The starting design was a 63-residue minibinder set against a HIRAN domain-containing protein from Cellulomonas. Every structure and binding effect described here was computed, not measured.

Target sequence: MAPLRRRTPVPGHVAEGFLAAEAPALQRSFEAALRAPERAVRTPVRARLEVGHGRPGVLTLAWRNVVVGFVPPAHVTALAAQVDDAAPAALEVDGTVHRHDGLWRVWVGPVPEAGPERAAVDLDVLPAPVDTVAGVPFHGLGGPA

Starting binder sequence: NKKRKKKRKILRKFKKWLKKRGLKTVPPKDIESDDISDEELNSYIELAQVYYEKGGFDPDKEQ

The two are predicted to dock like this:
């Protein structure tokens, strides 16, 4: 039996805002999600973010059907509980897509009066591939050279 | 060459996986073009790597 789809999204709660992880690796995603005027003007864009499951213990943040970030580990437990409570409906949270240091990023939840800021912990932890081609450390994609 | 062919195969699987999840297919159809640079092709492979590492994309399970 096909699962229920296209339910009204459930609004999620984010008490303390946070910066989504892995934005440098997702710039192609931001370019795909942004509309041409938004890319040109580069002022902050309000976003409805769908929270979903990635790999075990990882939550994805999708905007306009494009993954634009991941939830940092410190925030996963609280949001995962909400995702599971909302299922099969999607959980949506408010966010702000913005530019910082030449990159697109997304802030999740309430924006501080000082504006979005980078967390003290390293949010962008995925290393570049060590081979001359990006796929070398892919398990099951041809693997290491 | 063989490396470009492998990259295209990975990206075809990635596009199918994105479609199954209702996600926008980010790699453009012109990844099949002989004119695409290695740099541009590699940028899409790097994106697929992120989805492998965190997003749940597994090309070995994709047909």
């Amino acid at each position: 039996m096909a699962p229920l789809r296209r339910r009204t999204p459930v609004p999620g709660h984010v008490a303390e805002g946070f910066l989504a992880a892995e934005a440098p690796a997702l710039q192609r995603s931001f370019e795909a999600a942004l509309r041409a005027p938004e890319r040109a003007v580069r002022t902050p864009v309000r976003a409805r973010l769908e929270v979903g499951h990635g790999r075990p213990g990882v939550l994805t943040l999708a905007w306009r059907n494009v993954v634009v970030g991941f939830v940092p580990p410190a925030h996963v437990t609280a949001l995962a509980a909400q995702v599971d409570d909302a299922a099969p409906a999607a959980l949506e949270v408010d966010g702000t897509v913005h530019r910082h240091d030449g990159l697109w990023r997304v802030w999740v939840g309430p924006v501080p009066e000082a504006g979005p800021e980078r967390a003290a912990v390293d949010l962008d932890v995925l290393p570049a591939p060590v081979d001359t081609v990006a796929g070398v450390p892919f398990h099951g994609l041809g693997g290491p050279a | 060459n063989k490396k470009r062919k492998k990259k295209r195969k990975i990206l075809r699987k990635f596009k199918k996986w994105l479609k199954k999840r209702g996600l926008k297919t980010v790699p453009p159809k012109d990844i099949e073009s002989d004119d695409i640079s290695d740099e541009e092709l590699n940028s899409y492979i790097e994106l697929a790597q992120v989805y492998y590492e965190k997003g749940g994309f597994d090309p070995d399970k994709e047909q």

The binder rested mainly on its third helix. One side of that helix, with Ile45, Ala48, Gln49 and Tyr52, lay against the target's Phe138. Binder Ser43, Tyr44 and Leu47 met a target helix at Arg28 and Leu26, while Val50, Tyr51 and Lys54 reached the target's Val67, Phe70 and Glu22. A binder loop carrying Leu23 and Lys24 ran beside target residues Asn65 to Val67, and Ile10 in the first helix touched the target's Leu141.

Each design below was compared with its parent, the best design up to that point. Substitutions always refer to the binder.

## Design 1: K6E

K6E left the predicted interaction essentially unchanged. Lys6, in the first helix, had no steady contact with the target, whereas glutamate leaned against the target's Leu141. A leucine offers no charged partner, which may be why reversing the charge mattered so little. The parent was kept.

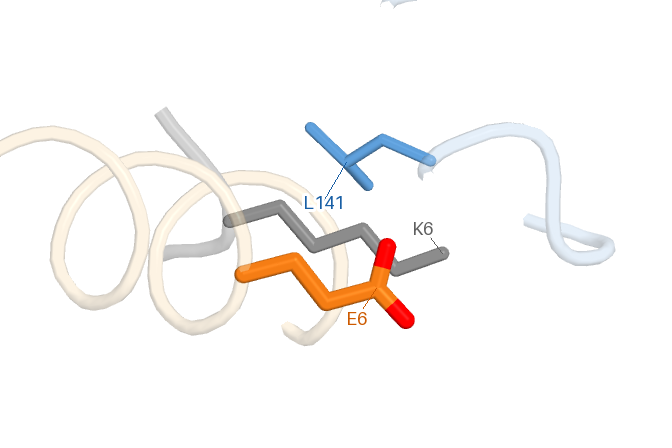
K6E near target Leu141, with the old side chain in gray, the new one in orange and target residues in blue. These views use one predicted model apiece and draw its polar contacts as dashes; the text goes by what most predictions agree on, which may be fewer bonds.

## Design 2: L23T, K24T, I45L

Together, L23T, K24T and I45L were predicted to destabilize the complex greatly. In the loop, Leu23 had rested against the target's Asn65 and Val67, but the shorter, more polar threonine only grazed Asn65 and Val66. Thr24 kept the backbone hydrogen bond with Asn65 and lost the one Lys24 made to the backbone of target Ala32. In the third helix, Leu45 scarcely reached the target's Phe138. New contacts elsewhere apparently could not make up for loosening two separate patches, and the design was dropped.

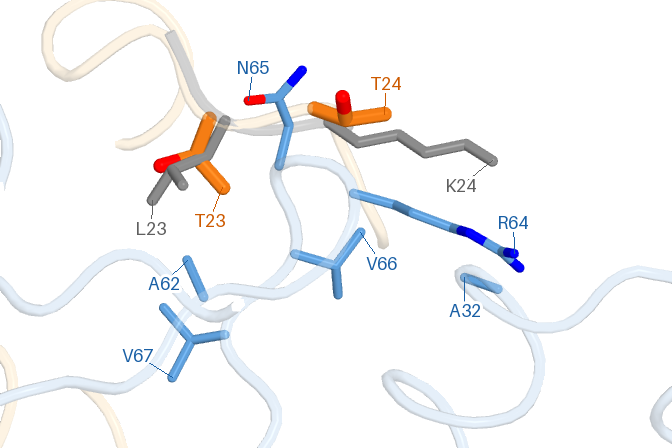
K24T and L23T beside target Ala32 and the stretch from Arg64 to Val67.

## Design 3: R21E, Y51W, G55P

With R21E, Y51W and G55P, the design was far inferior by the score. It had no reliable bound arrangement, so only the parent's contacts offer clues. Arg21 had hydrogen-bonded to the backbone of target His53, Tyr51 to that of Val67, and Gly55 lay close to the target's strands. Proline cannot donate a backbone hydrogen bond and may have distorted the end of the third helix, but any of the substitutions could have contributed. None was retained.

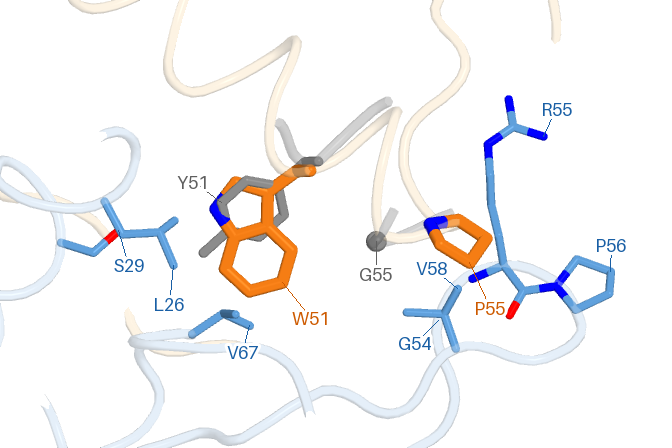
G55P and Y51W laid onto the parent's pose, near target Gly54, Arg55, Val58 and Val67.

## Design 4: L23P, A48G, Y51W

The combination of L23P, A48G and Y51W was expected to be a much weaker binder, and it could not be placed on the target with confidence. In the parent, Leu23 and Tyr51 both touched the target's Val67, and Ala48 touched Phe138. Proline restricts a loop, glycine removes a methyl group and loosens a helix, and tryptophan needs extra room. With the causes inseparable, the parent stayed.

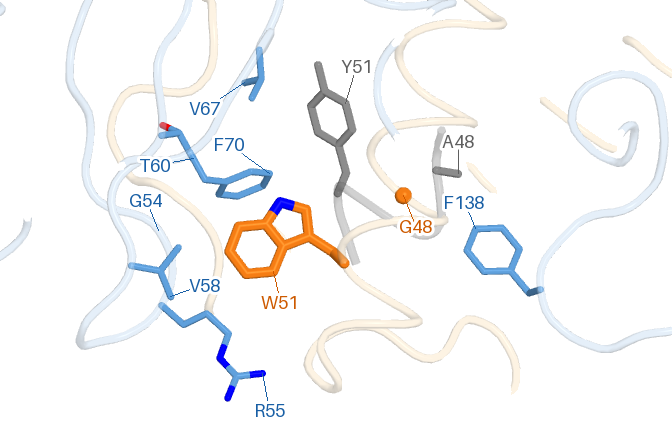
Y51W and A48G with target Val67, Phe70 and Phe138.

## Design 5: I10M, G55R

The modelled interaction became much weaker with I10M and G55R. No dependable pose emerged. Methionine preserved the hydrophobic character of Ile10, the partner of target Leu141. Arginine was the more drastic change, since it put a long, charged chain where glycine had skimmed the target's Gly54, Arg55, Thr60 and Phe70. Crowding or repulsion from Arg55 is plausible but unproven, and both substitutions were discarded.

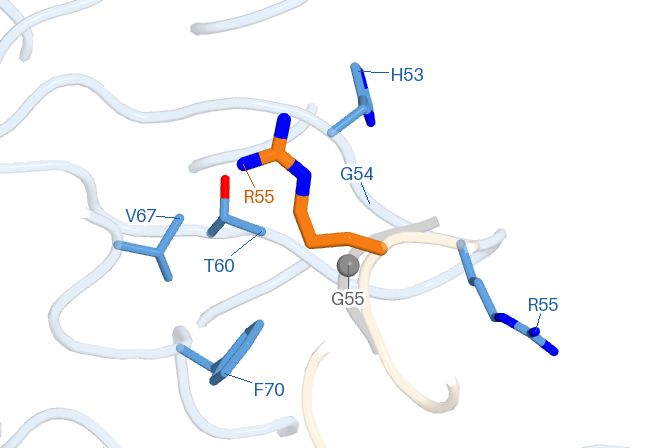
G55R among target Gly54, Arg55, Thr60 and Phe70.

## Design 6: E46L, K54I

E46L with K54I was predicted to be strongly destabilizing, again without a trustworthy pose. Glu46 had no steady target contact to lose. Lys54, also in the third helix, had formed a salt bridge with the target's Glu22, touched Phe70 and shared a backbone hydrogen bond with Arg55. Isoleucine branches right next to the backbone and may have fitted this site poorly, although Leu46 cannot be cleared. The parent remained.

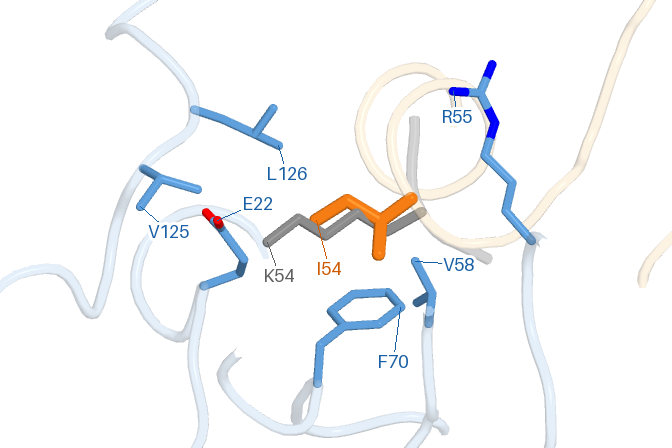
K54I facing target Glu22, Arg55, Val58, Phe70 and Leu126.

## Design 7: E46G, Y51W, K54Y

Combining E46G, Y51W and K54Y gave a design inferior by the score. Tyr54 replaced the salt bridge to target Glu22 with a hydrogen bond and extended its contacts to Val58 and Leu126. Trp51 still touched the target's Val67 but made no hydrogen bond to its backbone, and Gly46 made no steady contact. The contacts do not clearly explain the loss; a glycine in mid-helix or the bulkier rings could be responsible. The design was set aside.

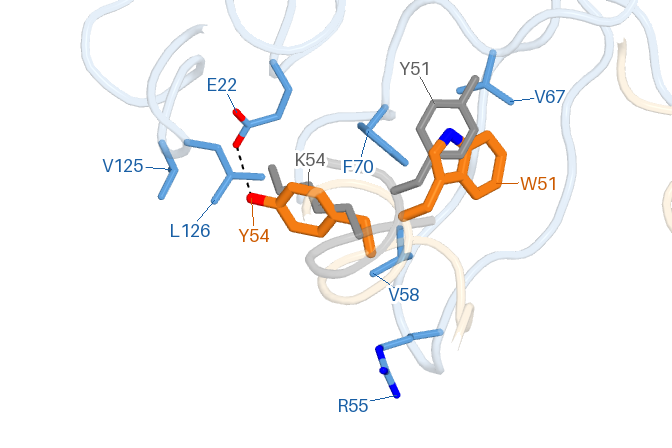
K54Y and Y51W with target Glu22, Val58, Val67, Phe70 and Leu126.

## Design 8: E40Y, Y44W, L47I

E40Y, Y44W and L47I weakened the modelled interaction. All three new side chains, along the third helix, lay against the target's Arg28, and Ile47 kept the contact with Leu26. However, the binder shifted, and its Leu23 lost touch with target Asn65. Aromatic rings can stack well on arginine, but the added bulk may have compromised the overall fit. The parent was retained.

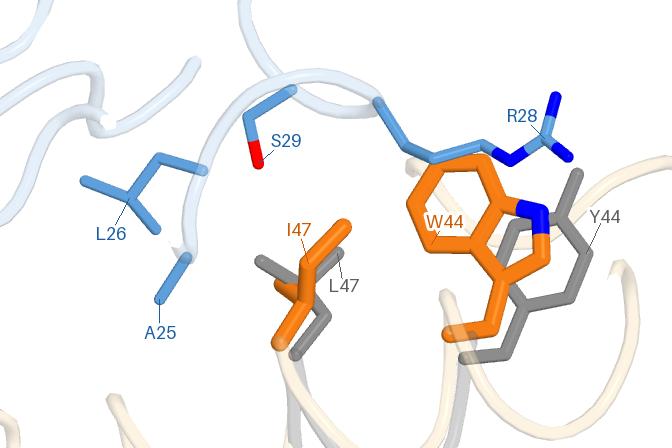
L47I and Y44W along target Ala25, Leu26, Arg28 and Ser29.

## Design 9: L23I, L47F

A much weaker binder was predicted from L23I and L47F, with no convincing placement on the target. Both substitutions preserved hydrophobicity while altering shape. Isoleucine moved the branch point of the residue facing target Asn65 and Val67, and phenylalanine enlarged the one facing Leu26. At least one of these sites seems sensitive to shape, and neither substitution was kept.

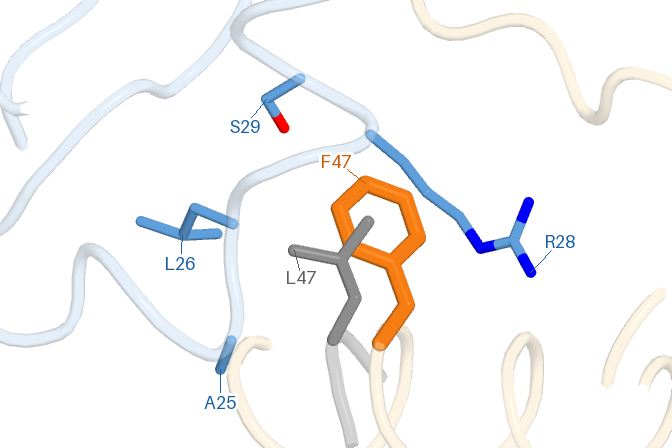
L47F near target Ala25, Leu26, Arg28 and Ser29.

## Design 10: R21N

R21N was predicted to stabilize the complex. Arg21, at the end of the first helix, had hydrogen-bonded to the backbone of target His53, while asparagine made no steady contact. The binder shifted and also lost the bond from its Glu53 backbone to target Arg55. These losses do not explain the gain, though the shorter side chain may have let the binder settle more comfortably. This design became the parent.

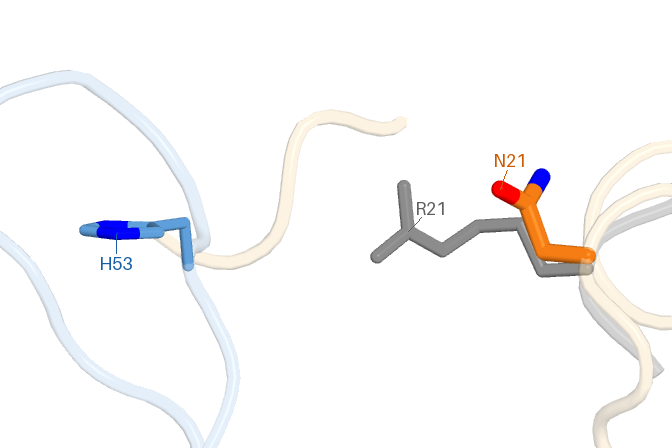
R21N near target His53.

## Design 11: T25N, G55A

Adding T25N and G55A made the modelled interaction stronger. Loop position 25 had no steady target contact before or after. Ala55 rested on the target's Phe70, which glycine had only brushed, and the backbone of binder Phe57 gained a hydrogen bond to target Arg55. A methyl group could fill a small gap and steady the helix end, although alanine was not tested alone. Both substitutions were carried forward.

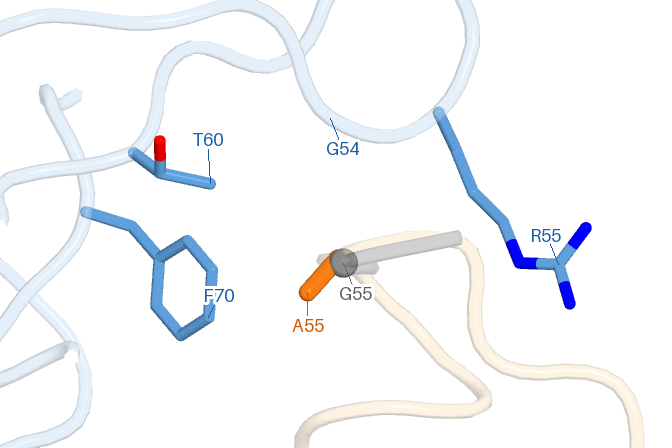
G55A beside target Gly54, Arg55, Thr60 and Phe70.

## Design 12: K24T

On its own, K24T was expected to yield a weaker binder. Threonine kept the backbone pairing with target Asn65 and the contact with Val66, but traded the hydrogen bond to Ala32's backbone for one to Arg64's and no longer nestled against Asn65. Lysine's longer reach appears to suit this loop better, suggesting that K24T also contributed to the loss in design 2. Lys24 stayed.

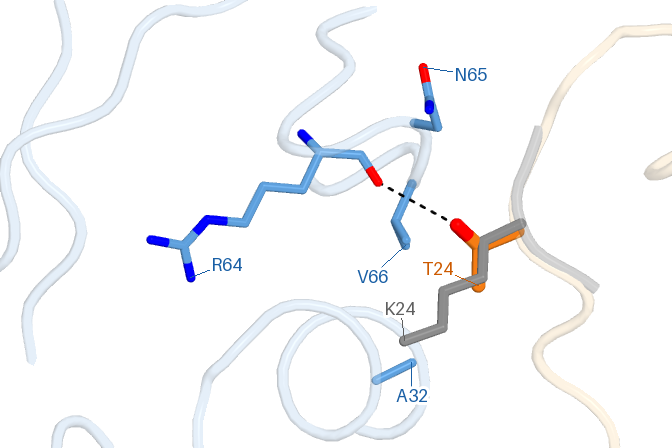
K24T with target Ala32, Arg64, Asn65 and Val66.

## Design 13: L23K, F57G

L23K plus F57G proved far inferior by the score. Lys23 touched the target's Asn65 but not Val67, whose nonpolar side chain is a more natural partner for leucine. Gly57 lost the backbone hydrogen bond to target Arg55, perhaps because the loop became more flexible. The binder also moved, separating its Tyr52 from target Pro137. The parent was unchanged.

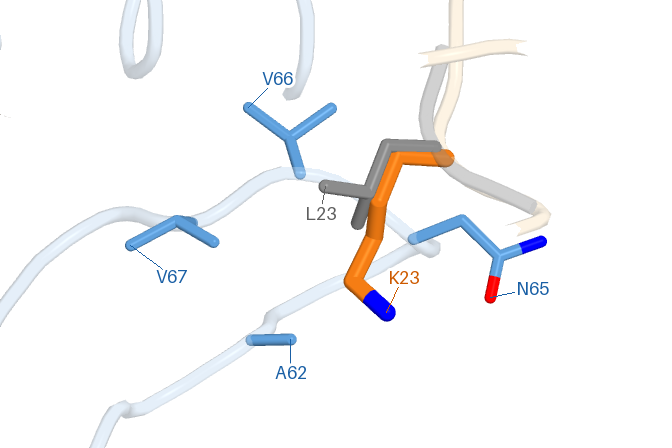
L23K near target Ala62, Asn65, Val66 and Val67.

## Design 14: E40N, Y51F, K54L

The design carrying E40N, Y51F and K54L was expected to be a stronger binder. Asn40 hydrogen-bonded to the target's Arg28, which glutamate had hardly reached. Phe51 stayed against target Val67 without tyrosine's hydrogen bond. Leu54 gave up the salt bridge but kept the backbone bond with target Arg55 and the contacts with Glu22, Val58, Phe70 and Leu126, a largely hydrophobic setting that plausibly suits leucine.

The loop adjusted too. Binder Asn25 now touched target Val66 and hydrogen-bonded to Ser29 and the backbone of Val67, the residue Tyr51 had released. Meanwhile, binder Lys24 let go of Ala32 and Val66, and Leu23 of Asn65. No single substitution can take the credit, and all three entered the new parent.

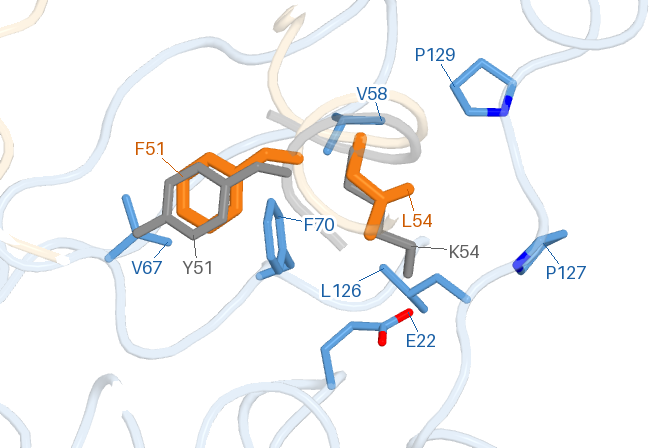
K54L and Y51F among target Glu22, Val58, Val67, Phe70 and Leu126.

## Design 15: E53K

By the score, E53K was about level with its parent. Lysine kept this third-helix position's contact with target Ala128, adding a salt bridge to Glu22 and a hydrogen bond to the backbone of Leu126. Binder Tyr44 also gained a hydrogen bond to target Arg28. Such polar bonds may only repay the cost of displacing water, and Glu53 was kept.

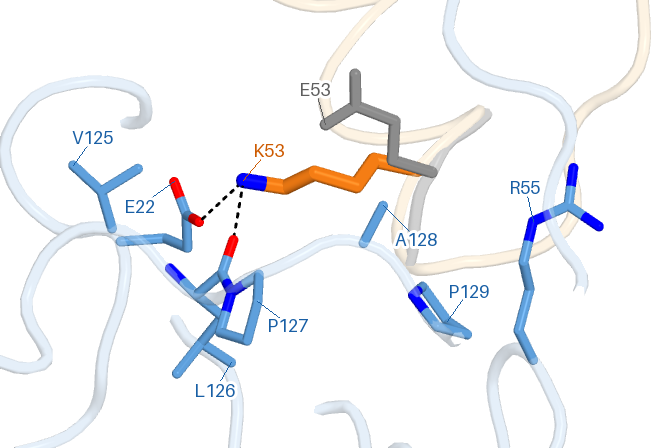
E53K with target Glu22, Leu126 and Ala128.

## Design 16: K3I

K3I made no appreciable difference to predicted binding. Lys3, near the start of the first helix, had hydrogen-bonded to the backbone of target Gly140, while isoleucine only brushed Leu141. That peripheral bond seems to have counted for little. The parent stood.

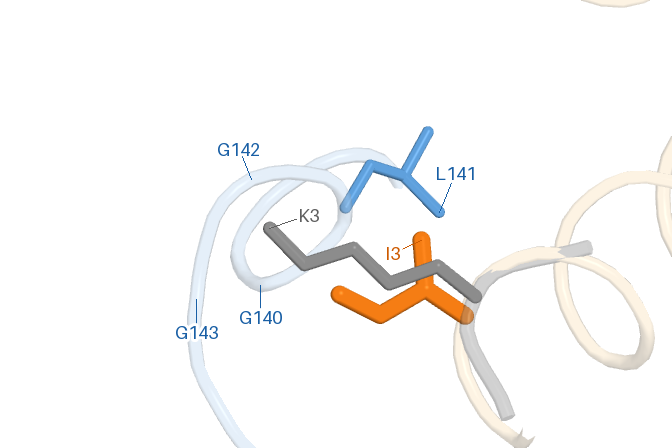
K3I beside target Gly140 to Gly143.

## The final design

Design 14 was the best overall, carrying R21N, T25N, E40N, Y51F, K54L and G55A. It was far superior to the start by the score, and its interface was predicted with confidence.

Final binder sequence: NKKRKKKRKILRKFKKWLKKNGLKNVPPKDIESDDISDENLNSYIELAQVFYELAGFDPDKEQ

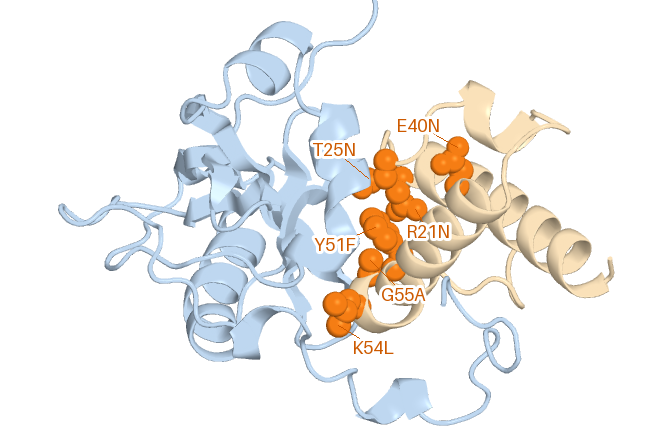
The final complex, with the target in pale blue, the binder in pale orange and side chains that differ from the start as orange spheres.

## What this target wants

The predictions favor a third helix with closely fitting nonpolar side chains: binder Phe51 against target Val67, Leu54 among Val58, Phe70 and Leu126, and Val50 and a small Ala55 against Phe70. Binder Ile10, Ile45, Ala48 and Tyr52 gather around the target's Phe138. In the loop, the favored residues are Leu23 against Val67 and a long lysine at position 24.

The favored polar contacts come from short, neutral side chains, with binder Asn25 bonding to target Ser29 and Val67, and Asn40 and Ser43 to Arg28. Backbone bonds from binder Tyr52, Leu54 and Phe57 to target Arg55, and from Lys24 to Asn65, complete the interface. At position 21, asparagine is preferred to arginine, whereas the substitutions at 3, 6 and 53 made little difference.

The predictions argue against threonine at 24. Less certainly, because these changes came only in combinations, they discourage replacing Leu23, putting tryptophan at 51, isoleucine or tyrosine at 54, or proline or arginine at 55, and introducing glycine at 46, 48 or 57. Overall, they favor a snug fit over extra bulk or additional salt bridges.